# Reviewing a helical minibinder against a Prevotellaceae integrase

The target is a phage integrase family protein from Prevotellaceae, possibly a single domain of it.

Target sequence: MKQEYHEYRTSNALEWDTMLSLVRKLYRDGDYRMSLLIGCGAFFGLRISDTLSLTWSMLLNDDKFVIYEKKTNKRRVVKINKGFQKHIKDCYDALHITNEDEKCFLSRKKMVYSTQRINILLKEIKKNYNLKIEHFSTHSLRKCWALKVYKESGNDASLALQKLSLMMNHASVSVTRTYLGITESQLLDTYDLLDF

Starting binder, 89 residues: QSEEEKEILEALRELFKVLKEMAPEVIKQIEEVKDKIEDLVNTPSYEDMTPEQKEELEDLLEEFDDLLGDLEIILDLMKLVKKDMKARQ

Backbone model:
């Protein structure tokens, strides 16, 4: 498989309310996997490679899950918004999944979608749902998450930085996070800022 | 300016400063991955790559994409923070 090199264009953030509407419309129209993928991107803020690793059991059995990021092997704890958790369950039921240990984002041939395939599907969704976003990609979803967390942090910009840096898991800020004493519980509270 | 507003502005300045420090580090990582990709595709042609080399290329391209996404977030946040700082002056 060959990744396309000929043009790089920065992606635009998907607006939060547009994301919520799109997630619901995709479910209504029977596209349960893309409904779930877009929701996971915006609610969890994971890189697409890590999102594609999610199993149903990770999303269904608790209000949080632990993932070790593929590229860094750093531990990350993600809290699942209660309203979104219901949506996950609805997608699970509608897809008639029988094995919770299965990956969430599989093709009909039971292969995990590639990032390139996801970006093609997102381009089709932009077209079919008349999205007003100029460049819609997997980056648009994580941007939606990052900007929402910043906006919902209020006037506490230093805390917003600490939360975003820790959730992005950047090594250059890790010492600062430890020194300032941000706890895992305080980080998990950031996900409570997100409403379905 | 009230004392509260001065504190908010100082926090935003600190946030902007840290974001500005993060961007070069991510750019450095992007350049390193770019160099590895270039070395891999130039030292045999793509058609002559082994399956192991093609898998390495796919891993590097995925890492490159992840780093670009991180940089885009940092730059977008810097713009938003600067806009918020300006609105409070």

The site spans several target helices and loops. It includes a basic region (Arg47, His139, Arg142, Lys143, His170) and a largely nonpolar one (Leu147, Tyr150, Ala157, Leu161, Met168). All structures and effects here come from comparing computed models, and none is measured.

## 1. E72W+D76N

This candidate is predicted to bind worse than the parent sequence, initially the starting design. Binder Glu72 and Asp76, on helix 2, both form salt bridges with target Lys143 in the parent. The variant cannot be placed reliably, plausibly because neither replacement complements the lysine's charge.

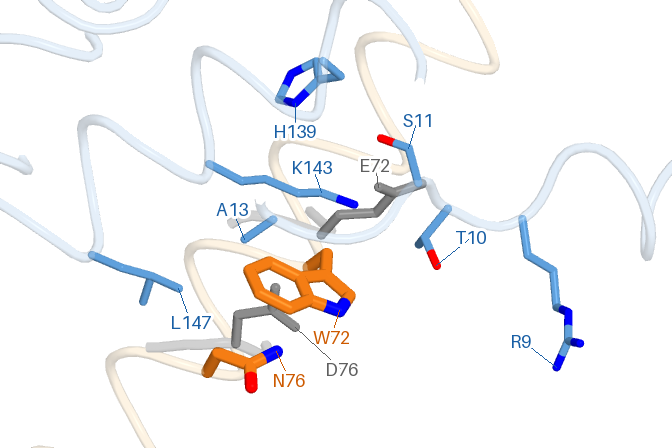
E72W+D76N near target Thr10, His139 and Lys143, with old side chains gray, new ones orange and target residues blue. In every panel, a dashed line is a polar contact in that particular model; the text goes by what most predictions agree on, which may be fewer bonds.

## 2. L61F+R88I

Predicted binding is essentially unchanged, and the parent sequence stays. On binder helix 2, Leu61 only grazes target Gln3, while Phe61 and both residues tried at 88 make no lasting contact. These positions appear peripheral.

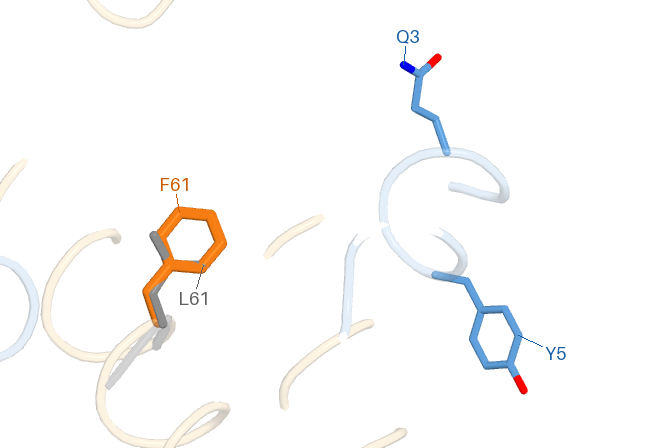
L61F beside target Gln3 and Tyr5.

## 3. L61I+L80V

The predicted effect is neutral, so neither substitution is kept. Binder Ile61 makes no stable contact. Farther along helix 2, Val80 rests against target Tyr150 as leucine did, suggesting that a shorter nonpolar side chain suffices there.

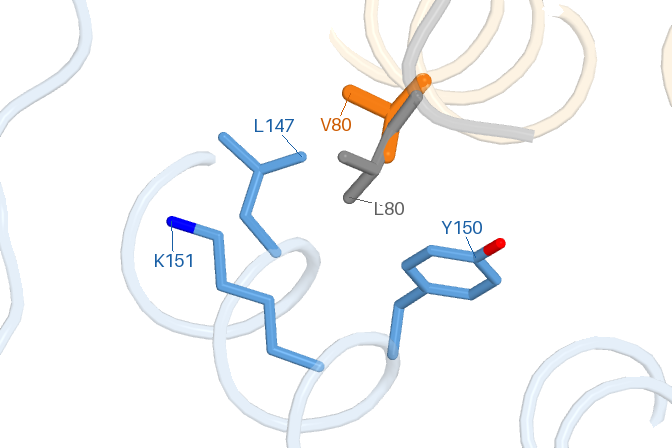
L80V with target Leu147, Tyr150 and Lys151.

## 4. L15K+E63R

The pair is predicted to bind worse. In the parent, binder Leu15 on helix 1 nestles against target Tyr150, Ala157 and Leu161, and Glu63 on helix 2 touches target Lys71. No dependable complex emerges. A charge on the nonpolar patch or an arginine beside a lysine could each be responsible.

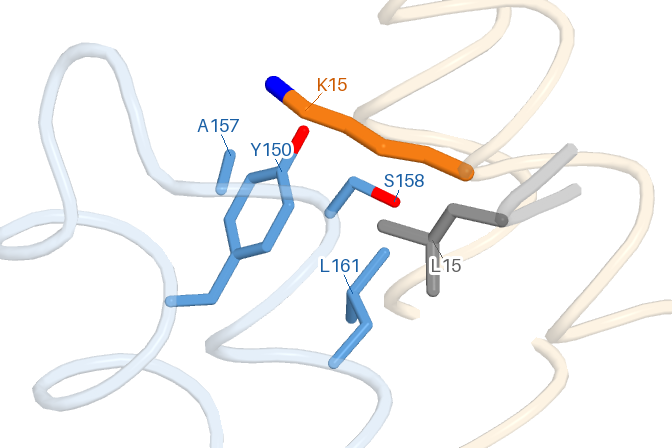
L15K with target Tyr150, Ala157 and Leu161.

## 5. L68I+G69T+L80V

These helix 2 substitutions have a negative predicted effect. Binder position 68 loses target Tyr8, while Thr69 gains a hydrogen bond to target His139 and touches Lys143. Meanwhile, binder Asp65 loses a hydrogen bond to His139 and Asp76 its salt bridge. Val80 still meets Tyr150 and was tolerated in candidate 3, so suspicion falls on the other two, whose β-branched side chains suit helices less well than leucine.

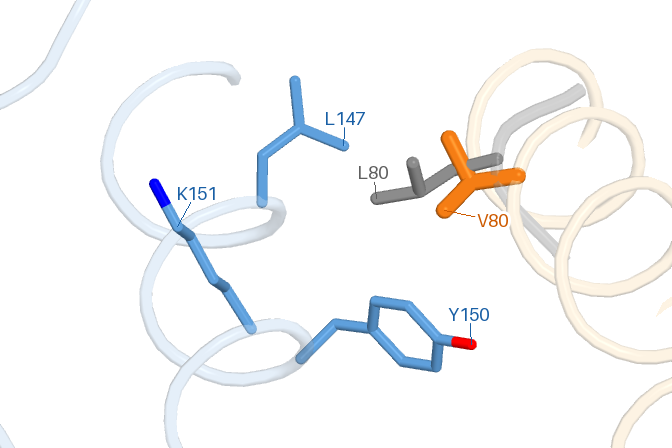
L80V alongside target Leu147, Tyr150 and Lys151.

## 6. D65L+D70W

Here the binder is predicted to bind far worse. On its helix 2, Asp65 had hydrogen-bonded to target His139, and Asp70 had formed salt bridges with target Arg47 and Arg142. The variant has no trustworthy placement, probably because nonpolar side chains leave this basic region without partners.

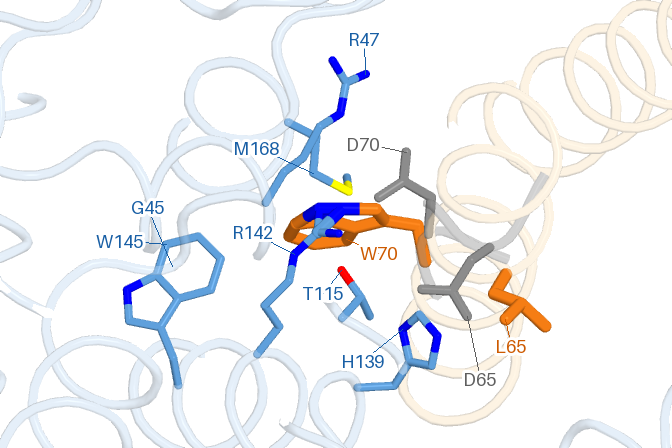
D65L+D70W among target Arg47, His139, Arg142 and Met168.

## 7. D76E+V81T

The candidate is predicted to bind better and becomes the parent sequence. On binder helix 2, Glu76 keeps the salt bridge to target Lys143, and its longer chain also lies against Lys143 and Leu147. Thr81 touches Tyr150 more lightly than valine did. The extra reach may help, but the binder also shifts and trades other contacts, so neither substitution can take sole credit.

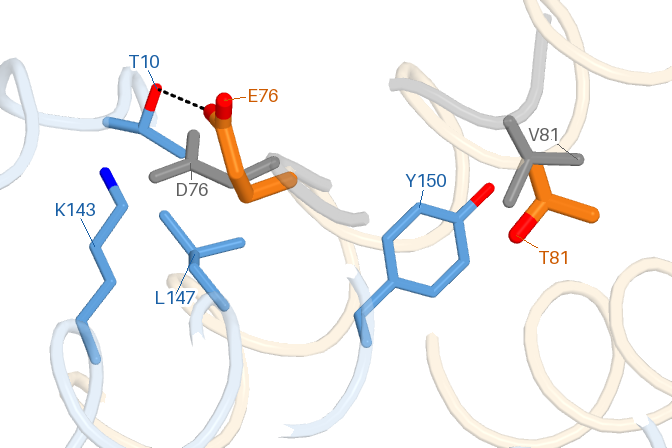
D76E+V81T with target Lys143, Leu147 and Tyr150.

## 8. E72D+D84K

The predicted effect is positive, and both helix 2 substitutions carry forward. Binder Asp72 retains the salt bridge to target Lys143 and adds hydrogen bonds to target Ser11 and His139, suggesting that the shorter acid fits well here. Position 84 exchanges a hydrogen bond to target Tyr150 for packing. Elsewhere, binder Glu62 gains a hydrogen bond to target Thr115, while Asp65 lets go of His139.

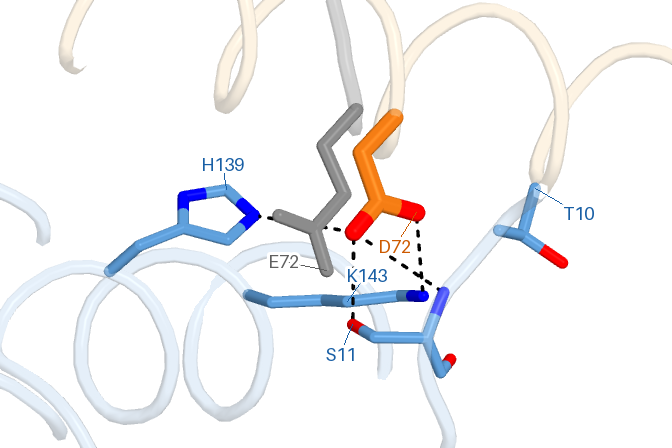
E72D with target Thr10, Ser11, His139 and Lys143.

## 9. Q29E+D65S+R88H

This combination is predicted to bind better, making it the new parent sequence. Binder Glu29, on helix 1, hydrogen-bonds to target His170, where glutamine had no lasting contact. On helix 2, Ser65 restores the hydrogen bonds to target His139, while position 88 stays unengaged. The two histidine interactions are the likeliest explanation, though neither is tested alone.

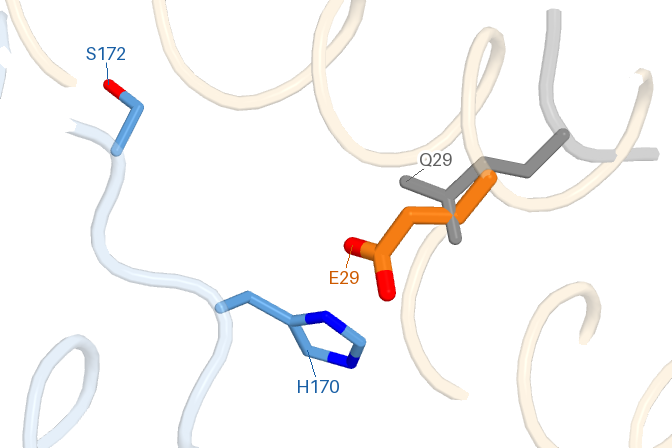
Q29E beside target His170 and Ser172.

## 10. K28R+I73T+T81V

A strongly negative effect is predicted, with no reliable placement of the binder. In the parent, Ile73 on helix 2 sits among target Arg142, Lys143, Ala146 and Met168, and Thr81 now hydrogen-bonds to target Tyr150. Threonine offers less nonpolar bulk at 73, and valine lacks a hydroxyl at 81, so either could matter. Binder Lys28, on helix 1, has no stable contact to lose.

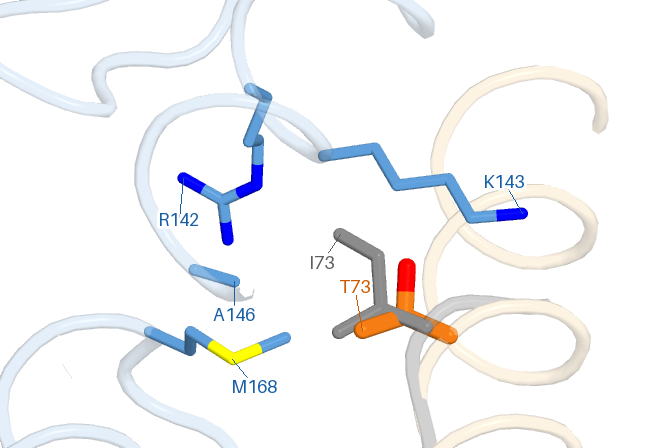
I73T, overlaid on the earlier design's pose, with target Arg142, Lys143, Ala146 and Met168.

## 11. L12H+I73T

This candidate is predicted to bind much worse. Binder His12, replacing an unengaged leucine on helix 1, merely brushes target Tyr150. Thr73 keeps only target Lys143 among isoleucine's partners, and binder Thr81 loses a hydrogen bond to Tyr150. An underfilled pocket at 73 is a reasonable explanation.

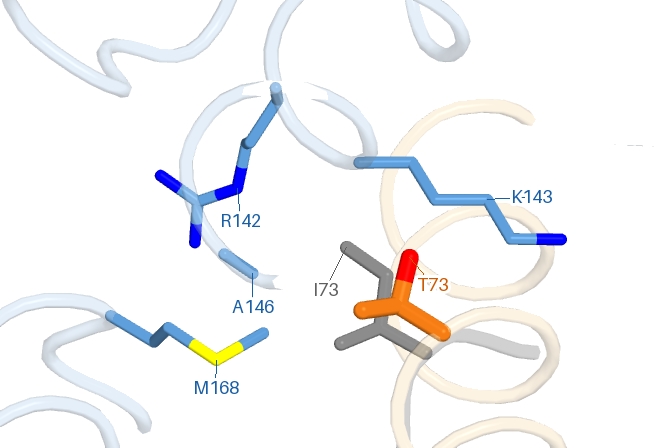
I73T among target Arg142, Lys143, Ala146 and Met168.

## 12. L15Y+E76W

The predicted effect is large and negative. Binder Tyr15 leaves target Tyr150 and Ala157 and hydrogen-bonds to the backbone of Leu161 and Gln162. Trp76 lies against target Leu147 instead of Lys143. The binder shifts, and its Ile73 loses target Ala146. The bulky rings may force a poorer fit that new hydrogen bonds cannot offset.

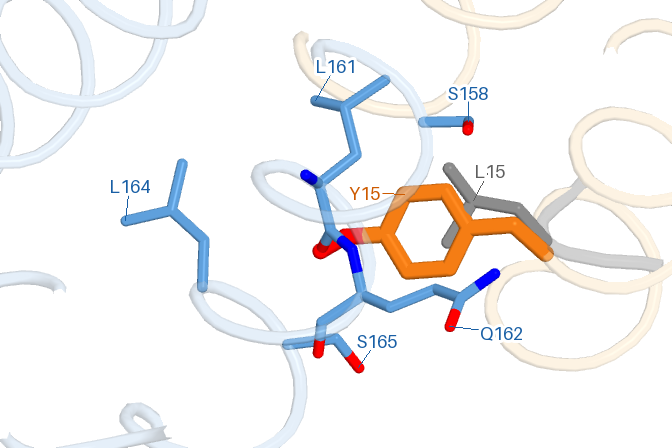
L15Y with target Leu161, Gln162 and Ser165, the old binder overlaid on the new pose.

## 13. E63Y+D70S

These helix 2 substitutions are predicted to bind worse. Binder position 63 only skims the target with either side chain. Ser70 keeps a hydrogen bond to target His170 but loses the salt bridges to target Arg47 and Arg142. The binder moves, and its Val26 and Glu29 leave His170. As in candidate 6, the missing charge at 70 is a likely cause.

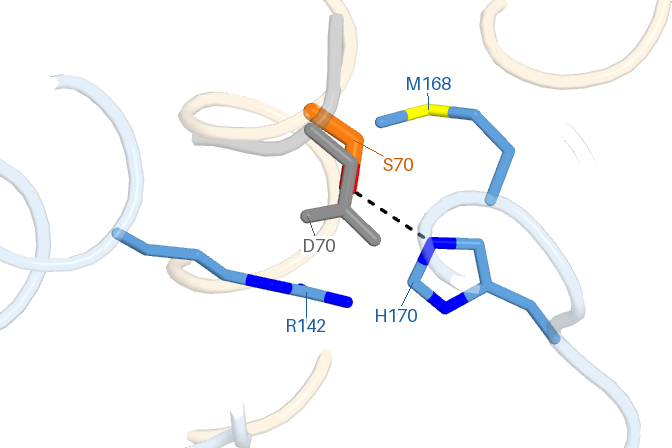
D70S with target Arg142, Met168 and His170, the old binder overlaid on the new pose.

## 14. L15D+S65R

The variant is predicted to bind far worse. Binder Asp15 hydrogen-bonds to the backbone of target Ser158 and still touches Leu161, but gives up Tyr150 and Ala157. Arg65 retains only the backbone hydrogen bond with target His139. Both look mismatched: one puts an acid by a nonpolar patch, the other a positive charge in a basic region.

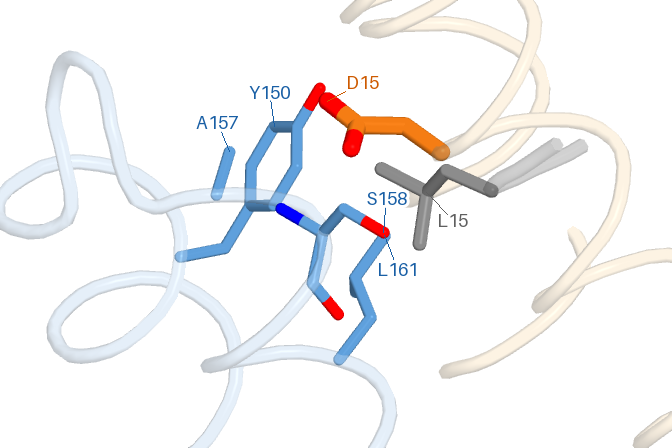
L15D with target Tyr150, Ala157, Ser158 and Leu161.

## 15. M22P+L67I

The predicted effect is sharply negative. Binder position 22 loses its packing against target Ser165, and position 67, on helix 2, its faint contact with His170. The pose changes, and binder Leu15, Glu25 and Val26 each lose a partner. Proline cannot donate a backbone hydrogen bond and may distort helix 1, which carries all three.

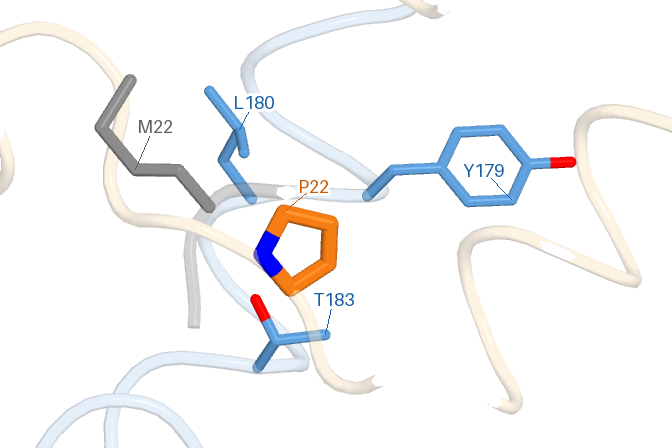
M22P with target Tyr179, Leu180 and Thr183, the old binder overlaid on the new pose.

## 16. E14N+K20G+I73T

With these substitutions the binder is predicted to bind much worse. Its helix 1 positions 14 and 20 have little or no target contact to lose, though glycine may loosen the helix. The pose shifts, and Thr73 again touches only target Lys143. I73T is never tested alone, but its recurrence with different partners implicates it.

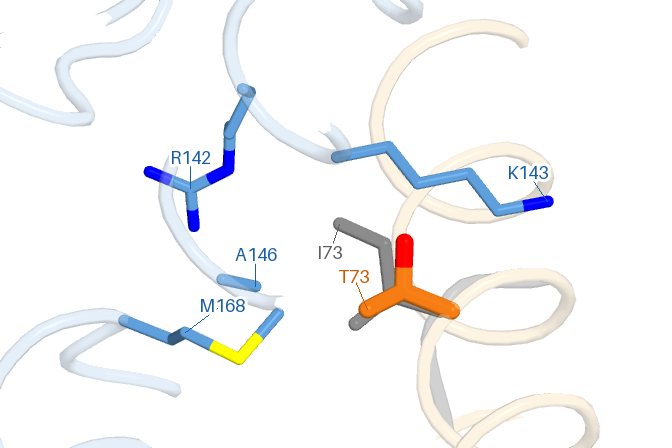
I73T facing target Arg142, Lys143, Ala146 and Met168.

## 17. E62D+I73E

A large negative effect is predicted, and the complex cannot be modelled with confidence. Shortening binder Glu62 on helix 2 may break its hydrogen bond to target Thr115. Glu73 places a charge where isoleucine had packed against target Ala146 and Met168. Despite the neighbouring Arg142 and Lys143, this pocket seems to prefer nonpolar bulk.

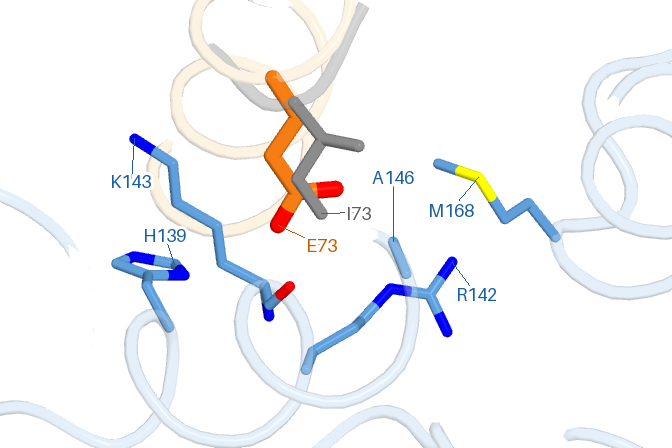
I73E, overlaid on the earlier design's pose, with target Arg142, Lys143, Ala146 and Met168.

## The resulting design

The best design is candidate 9, which carries Q29E+D65S+E72D+D76E+V81T+D84K+R88H. It is predicted to bind far better than the start, with a confidently modelled interface.

Final sequence: QSEEEKEILEALRELFKVLKEMAPEVIKEIEEVKDKIEDLVNTPSYEDMTPEQKEELEDLLEEFSDLLGDLDIILELMKLTKKKMKAHQ

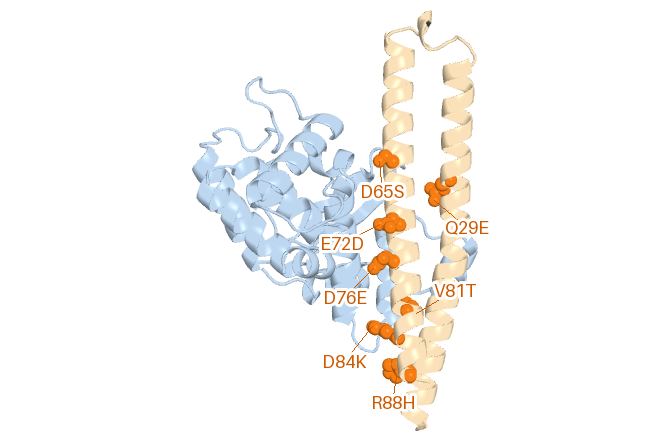
The whole final complex, with the target pale blue, the binder pale orange and side chains that differ from the start as orange spheres.

## What this target wants from a binder

The predictions favor acids along binder helix 2: Asp70 for target Arg47 and Arg142, and Asp72 and Glu76 beside target Lys143. They also favor hydrogen-bonding side chains around these, with binder Glu29, Glu62, Ser65 and Thr81 meeting target His170, Thr115, His139 and Tyr150, respectively.

Aliphatic side chains carry the rest. Binder Ile73 fills the pocket by target Ala146 and Met168, while binder Leu15, Val18 and Leu19 cover target Leu161. Binder Leu77 and Leu80 lie against target Tyr150, with valine apparently tolerated at 80. Binder positions 61 and 88 look permissive.

The models argue against polar or charged residues at 73, charges or a bulky ring at 15, removing the acids at 70, 72 or 76, leucine or arginine at 65, and proline within helix 1. Because every candidate combines substitutions, these preferences are inferences, firmest at 15, 70 and 73, where different combinations agree.